A minibinder against the human T cell receptor alpha variable 18 domain

A tyrosine near the C-terminal end of human T cell receptor alpha variable 18 offered its aromatic ring as a meeting place for a loop and both helices of a 64-residue minibinder. All structures and binding effects described here were inferred by computation, and none was observed in an experiment.

Target sequence: DSVTQTEGPVTLPERAALTLNCTYQSSYSTFLFWYVQYLNKEPELLLKSSENQETDSRGFQASPIKSDSSFHLEKPSVQLSDSAVYYCALR

Starting binder sequence: QPPSNANRVRIPNPRRPGGRREYARRAAESLERFIRREAGELSPASLRSLRREAEQLRREAAAQ

Predicted structure:
């Protein structure tokens, strides 16, 4: 199994669109998860792939695309509070 | 070192430019607790990536 995210830090101005790429390879039916870690906090669940397209009250969206083995995270217009570390993980 | 399964997203505040390195130790500790709690649920690949990120945060904290 493997999970690959876009490399390196991402710097964006306010209101810019955010896209973080995640691709995976897995021999099993698995669930993909996006976690967000805000300053000085533990990572918390943002979205999971176990359902259709998922949206979050903070404006995040992600859709699994099985043909590409991808689960990219998107937010159309970022805010200063979105500065954080984002993890794509398999469970 | 290959990049972790993590993207650090930075949205600069024009009134407060620059990074903050004093947070790295606390972030590493918080991530390490999360890893210990989730070790039975996360895939080995995800655990390796999260552990690398925690190690990187510890290195950043030590470089102050």
């Amino acid at each position: 199994d493997s999970v690959t995210q876009t490399e390196g830090p991402v710097t964006l101005p306010e209101r810019a669109a955010l896209t973080l790429n995640c691709t995976y390879q897995s021999s099993y039916s698995t669930f993909l998860f996006w976690y967000v870690q805000y300053l000085n906090k533990e990572p918390e669940l943002l979205l999971k792939s176990s359902e259709n397209q998922e949206t979050d009250s903070r404006g995040f969206q992600a859709s699994p695309i099985k043909s590409d083995s991808s689960f990219h995270l998107e937010k159309p217009s970022v805010q200063l509070s979105d500065s954080a570390v984002y993890y794509c993980a398999l469970r | 070192q290959p990049p972790s399964n993590a993207n650090r997203v930075r949205i600069p505040n024009p009134r407060r430019p620059g990074g903050r390195r004093e947070y790295a130790r606390r972030a590493a500790e918080s991530l390490e607790r999360f890893i210990r709690r989730e070790a039975g649920e996360l895939s080995p690949a995800s655990l390796r990536s999260l552990r690398r990120e925690a190690e990187q945060l510890r290195r950043e904290a030590a470089a102050q």

That tyrosine, Tyr87, lay against binder residues Ala6, Leu31, Leu50 and Glu53. Beside it, a short binder strand from Asn7 to Arg10 formed backbone hydrogen bonds with target Ala84 and Tyr86 along one edge and with Val10 and Leu12 along the other. The binder's first helix added salt bridges to target Glu42 and Arg91. Each step introduced one or two mutations into the parent, meaning the best design so far, and only a variant that ranked better replaced it.

The first step, V9Y, decreased predicted affinity. Val9, in the binder strand, had rested against target Leu18, Leu20 and Tyr86 while its backbone paired with Ala84. The variant could not be placed reliably on the target. A hydrophobic recess that suited valine probably had no room for a phenol ring.

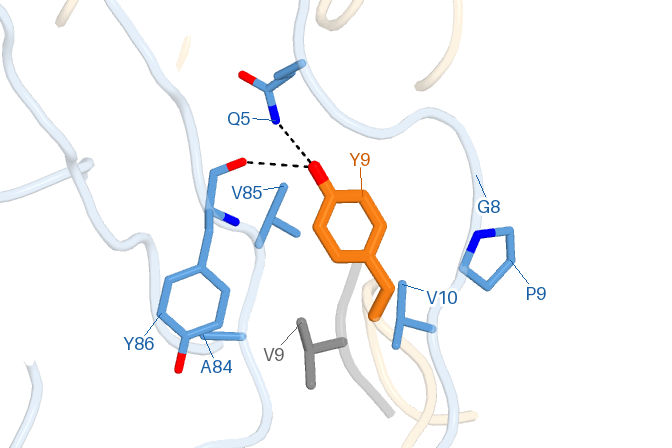
V9Y near target Val10, Ala84 and Tyr86, with the old side chain in gray, the new one in orange and target residues in blue. Here and below, any dashes link polar atoms that lie close in one sampled model; only those that persist from model to model count as bonds in the text.

S46Y, in the second helix, ranked worse than the parent. The serine had touched target Ala89 and formed a hydrogen bond to the backbone of Leu90. No dependable pose emerged with tyrosine, whose hydroxyl sits much farther from the main chain and presumably could not make the same close approach.

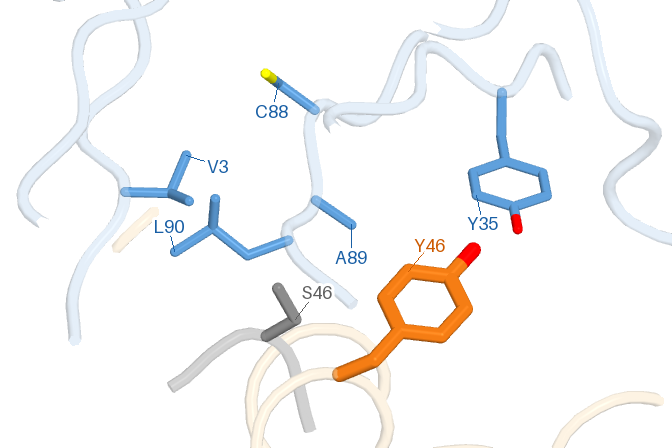
S46Y beside target Tyr35, Ala89 and Leu90.

The pair A6F and E38F was inferior by the score. In the parent, loop residue Ala6 met target Tyr87, and Glu38 in the first helix formed a salt bridge with target Arg91. The variant's binding geometry was uncertain. Crowding at the tyrosine and loss of the charge pair were both plausible causes, and this step could not separate them.

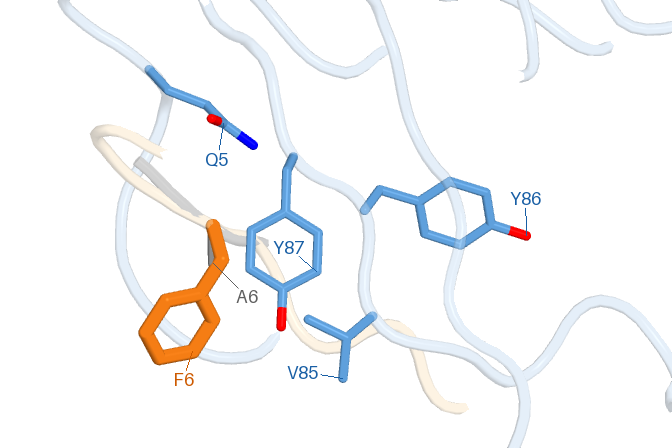
A6F with target Gln5, Val85, Tyr86 and Tyr87.

With S4G, predicted affinity increased. Ser4, in the binder's N-terminal loop, had made no lasting contact, and the glycine only grazed target Gln5 and Glu7. Such light contact hardly explained the gain, although glycine may have let the loop adopt a more comfortable backbone conformation. The mutation was carried forward.

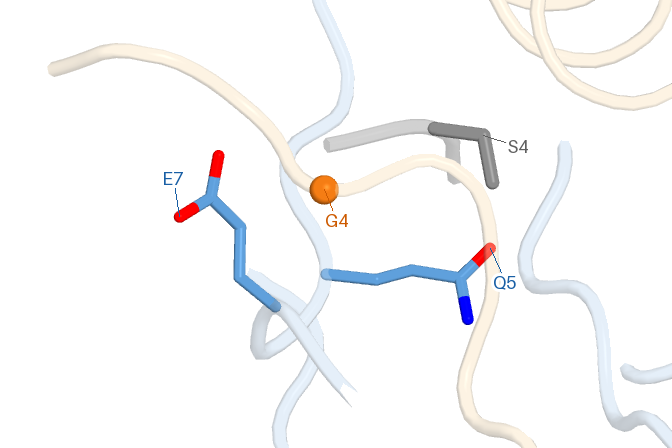
S4G next to target Gln5 and Glu7.

L31V ranked far worse than this new parent. Leu31 had extended from the first helix to the ring of target Tyr87, and with valine there the complex could no longer be modelled with confidence. Valine is shorter and branches at its beta carbon, so it may have both fallen short of the ring and weakened the helix.

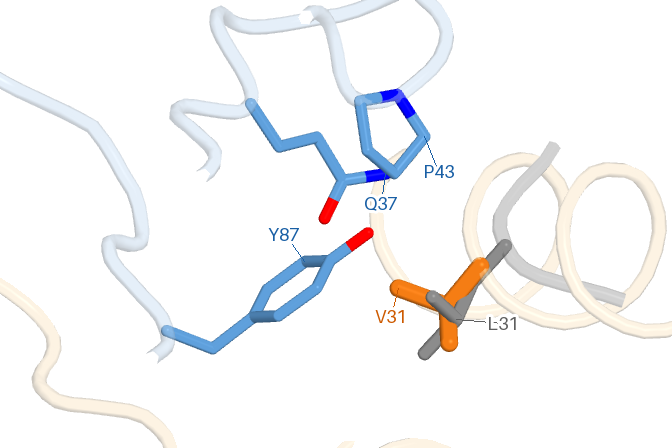
L31V facing target Gln37, Pro43 and Tyr87.

V9I brought a large decrease in predicted affinity. Valine had fitted against target Leu18, Leu20 and Tyr86, whereas isoleucine, only a methylene group larger, gave no trustworthy pose. Together with the tyrosine result, this suggested a recess with little tolerance for extra volume, though size alone did not explain why so small an addition cost so much.

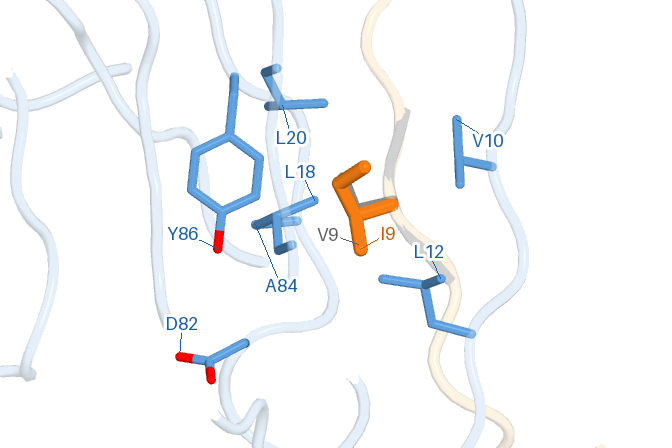
V9I among target Leu12, Leu18, Leu20 and Tyr86.

R26Q and S30G, made together in the first helix, were superior by the score. Arg26 had only brushed target Asn40, whereas Gln26 formed a hydrogen bond with it, as an amide can do either as donor or as acceptor. Ser30 had leaned on target Glu42, and Gly30 made just faint contact with Gln37, Lys41, Glu42 and Pro43. The gain might have come from the new bond, from extra clearance beside this target loop, or from both. Both mutations passed into the parent.

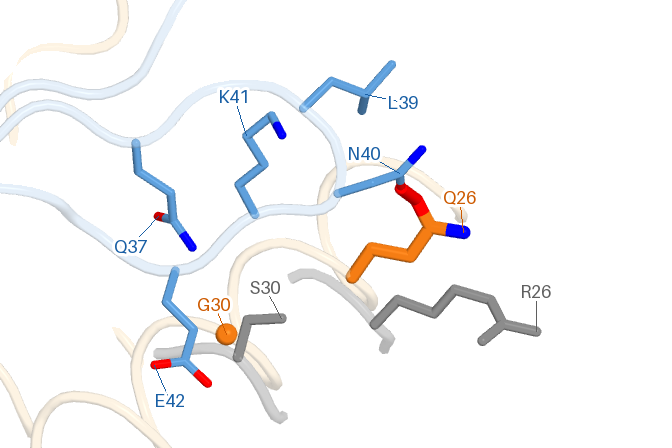
R26Q and S30G alongside target Gln37, Asn40, Lys41 and Glu42.

Combining R10D with E38K sharply decreased predicted affinity. In the binder strand, Asp10 kept the backbone hydrogen bonds that arginine had made to target Val10 and Leu12. Lys38 lost the salt bridge to target Arg91 and scarcely reached Tyr35, while binder Leu42 gained a contact with target Ala89. Placing a positive charge near Arg91 was a likely liability, but the charge reversal at position 10 could also have contributed.

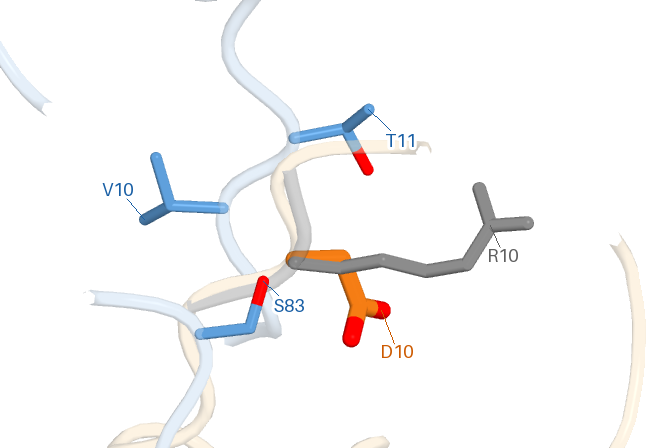
R10D near target Val10, Thr11 and Ser83.

A45S left the ranking essentially unchanged. Near the start of the second helix, alanine and serine each lay against target Ser2 in this comparison. The added hydroxyl apparently found nothing useful to do at the target's N-terminus, and the parent kept its alanine.

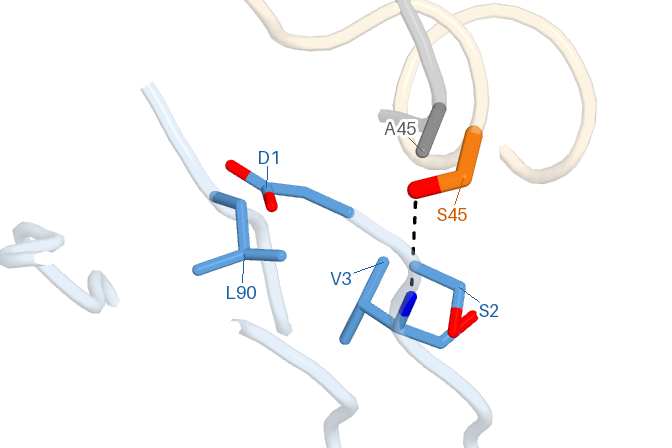
A45S beside target Asp1, Ser2, Val3 and Leu90.

The I11F variant ranked worse. Just beyond the binder strand, Ile11 had nestled among target Leu12, Glu14, Val78, Gln79, Leu80 and Asp82, with a hydrogen bond from its backbone to Ser83. Phenylalanine retained only a glancing contact with Ser83, and neighboring binder Arg10 lost its backbone bond to target Leu12. The rigid ring seemed unable to enter the hollow, which may have loosened the end of the strand.

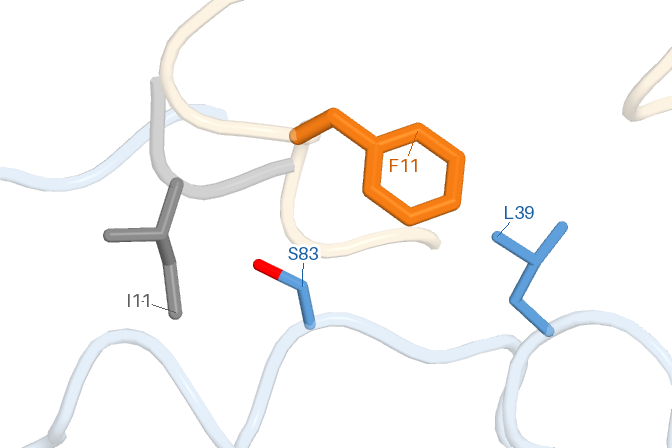
I11F with target Leu39 and Ser83, the old binder superimposed on the new pose.

N7S, in the binder strand, increased predicted affinity. Serine preserved the asparagine's contact with target Leu20 and its backbone pairing with Tyr86, and it added hydrogen bonds to Gln5 and the backbone of Thr6. Binder Arg8 lost contact with target Pro9, as did binder Val9 with target Leu18. A short hydroxyl side chain appeared to match the nearby polar groups well enough to outweigh those losses, and this variant became the parent.

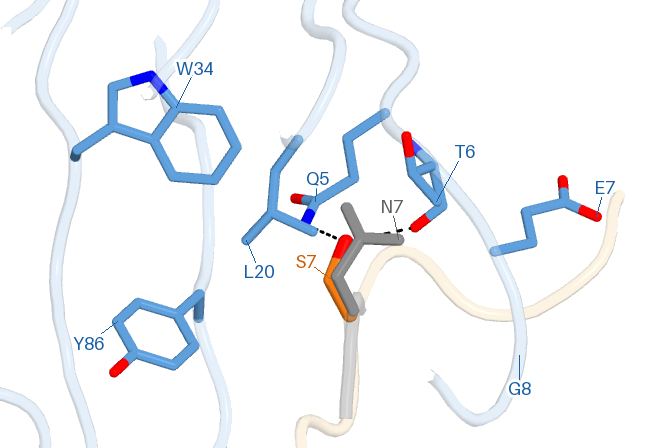
N7S among target Gln5, Thr6, Leu20 and Tyr86.

By the score, A27M was inferior. Methionine kept the hydrogen bond from the backbone of the first helix to target Gln37, and its side chain spread over Gln37, Tyr38, Leu39 and Val85. Binder Gln26 also settled against target Leu39 and Asn40, and binder Val9 regained target Leu18. These added contacts did not account for the result, which showed that a more extensive interface need not rank better.

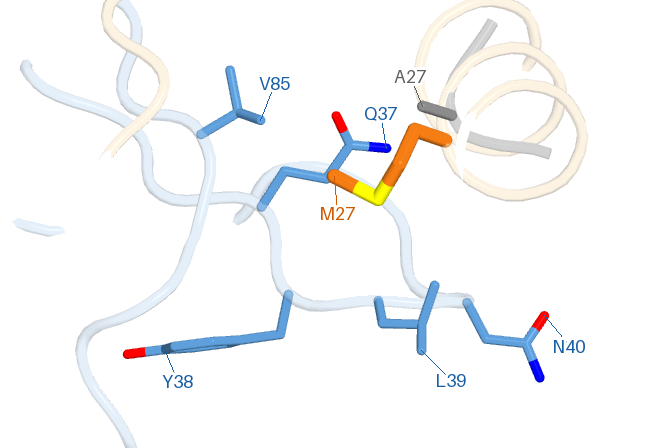
A27M against target Gln37, Tyr38, Leu39 and Val85.

With E22D, predicted affinity stayed about level. Neither glutamate nor aspartate at this binder loop position made persistent contact with the target. Shortening the side chain while keeping its charge therefore seemed to have little to disturb, and the mutation was not retained.

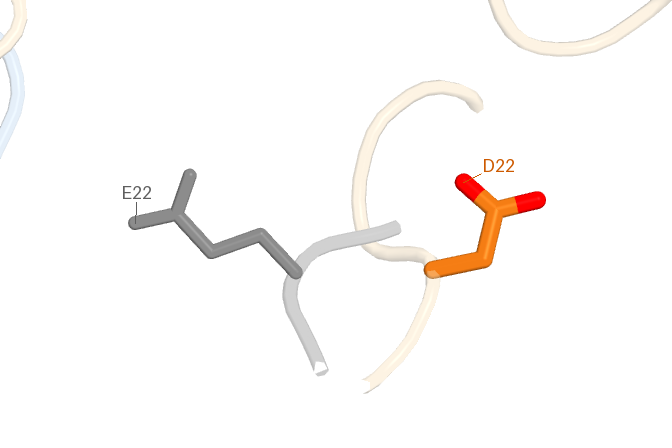
E22D, with the old binder superimposed on the new pose and no target residue close enough to be drawn.

F34M together with S46M ranked far worse. Phe34 in the first helix had lain against target Tyr35 and Pro43, both natural partners for an aromatic ring, while Ser46 had met target Ala89 and bonded to the backbone of Leu90. The double variant had no well-defined position on the target. Either the missing ring or the exchange of a small hydroxyl for a long nonpolar chain could have been responsible.

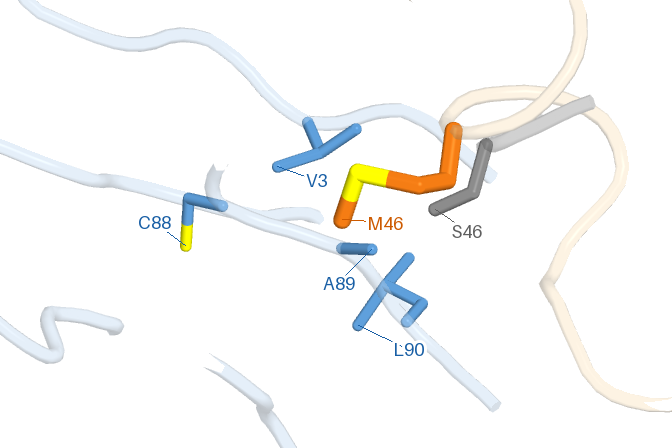
S46M near target Cys88, Ala89 and Leu90, with the variant superimposed on the parent's pose.

A step that joined E38D to L57Q decreased predicted affinity. Asp38 kept the negative charge but lost the salt bridge to target Arg91, presumably for lack of reach. In the second helix, Gln57 formed a hydrogen bond to target Tyr87 where leucine had made no stable contact. The lost bridge may have outweighed the new bond, although removing the leucine could also have unsettled the binder's own fold.

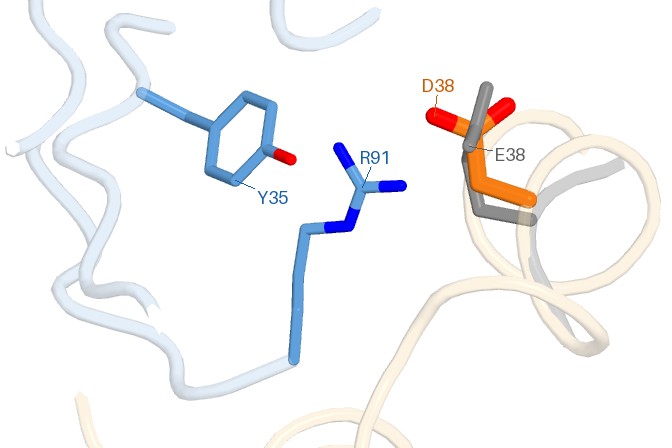
E38D with target Tyr35 and Arg91.

I11L with A45S was inferior to the parent by the score. Leu11 still met target Glu14, Val78, Gln79 and Leu80 and kept the backbone bond to Ser83, but it gave up Leu12 and Asp82. Ser45 only skimmed target Asp1, Ser2 and Leu90, where alanine had rested on Asp1. Elsewhere, binder Ala6 gained a backbone bond to target Gly8, and binder Val9 reached target Leu18. Because A45S alone had been neutral in an earlier parent, the altered branching at position 11 was the likelier cause.

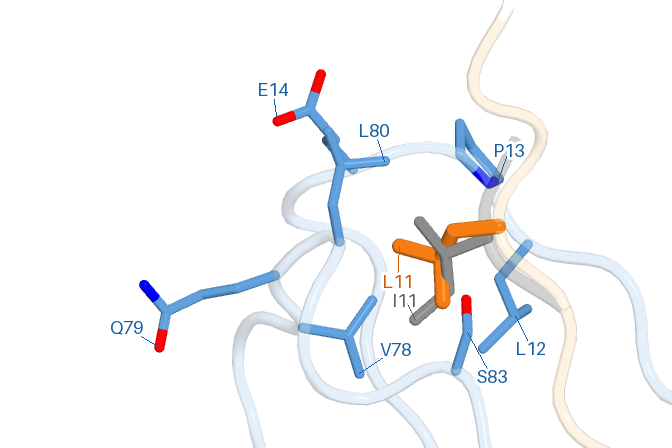
I11L among target Leu12, Glu14, Val78, Gln79 and Leu80.

A6N produced a steep decrease in predicted affinity. The alanine's contact with target Tyr87 disappeared, and Asn6 instead formed a backbone hydrogen bond with target Gly8. Binder Val9, Tyr23 and Glu53 picked up contacts with target Leu18, Val85 and Tyr87, respectively, without making up the difference. A larger, polar amide was probably a poor substitute for a methyl group beside the ring.

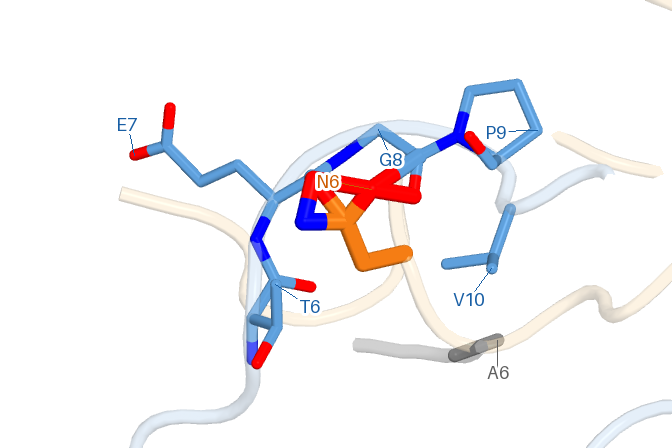
A6N near target Glu7, Gly8 and Pro9, with the old binder superimposed on the new pose.

When E38D was paired with L42A, the variant was far inferior by the score. In the parent, Glu38 formed its salt bridge with target Arg91, and Leu42, in the loop between the binder's helices, lightly brushed target Tyr35, Ala89, Leu90 and Arg91. With both side chains shortened, no reliable model of the complex emerged. Aspartate may again have fallen short of the arginine, and alanine may have given the loop less nonpolar support, but their shares in the result could not be told apart.

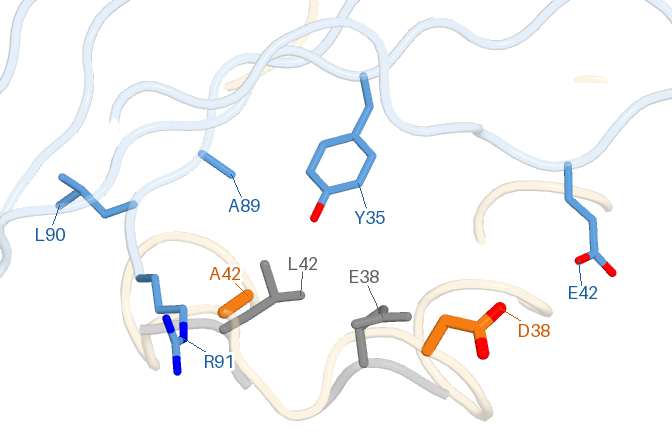
E38D and L42A near target Tyr35, Ala89, Leu90 and Arg91.

A6L ranked worse than the parent. Leucine maintained the contact with target Tyr87 and extended to Gln5, while binder Val9 again touched target Leu18, so lost contacts offered no explanation. Since every larger residue tried at position 6 belonged to a poorer variant, small size appeared to matter there as well as nonpolar character.

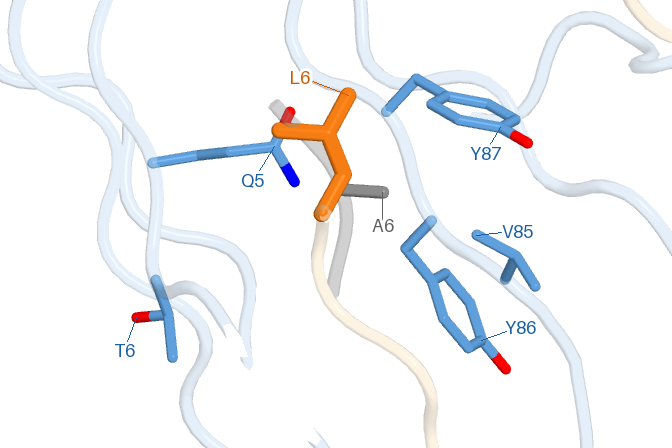
A6L beside target Gln5, Tyr86 and Tyr87.

The best design overall carried S4G, N7S, R26Q and S30G. It ranked far better than the starting binder, and its interface was predicted with confidence.

Final binder sequence: QPPGNASRVRIPNPRRPGGRREYARQAAEGLERFIRREAGELSPASLRSLRREAEQLRREAAAQ

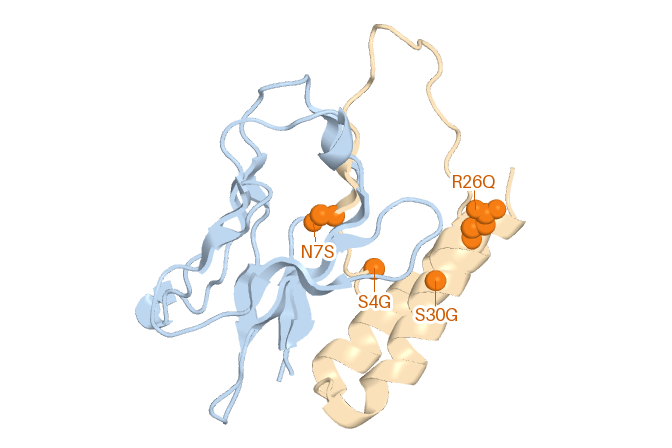
The whole final complex, with the target in pale blue, the binder in pale orange and side chains that differ from the start as orange spheres.

The predictions favored a binder whose short strand paired with the target backbone at Val10, Leu12, Ala84 and Tyr86, with closely fitted side chains along and beside it. In the binder, these were alanine at position 6 against target Tyr87, serine at 7 for hydrogen bonds to Gln5 and Thr6, valine at 9 against Leu20 and Tyr86, and isoleucine at 11 in the hollow between Leu12 and Leu80. They also favored binder Leu31 on target Tyr87, glycine at position 4, and Gln26 with Gly30 as a pair. A small hydrogen-bonding residue at binder position 46 suited the backbone of target Leu90. Binder Phe34 against target Tyr35 and Pro43, and binder Glu38 opposite target Arg91, seemed worth keeping, although neither was changed alone. The changes to avoid, by these predictions, were added bulk at binder positions 6, 9, 11, 27 and 46, and seemingly mild exchanges among valine, leucine and isoleucine at positions 9, 11 and 31, where the target appeared to select for shape as much as for hydrophobicity.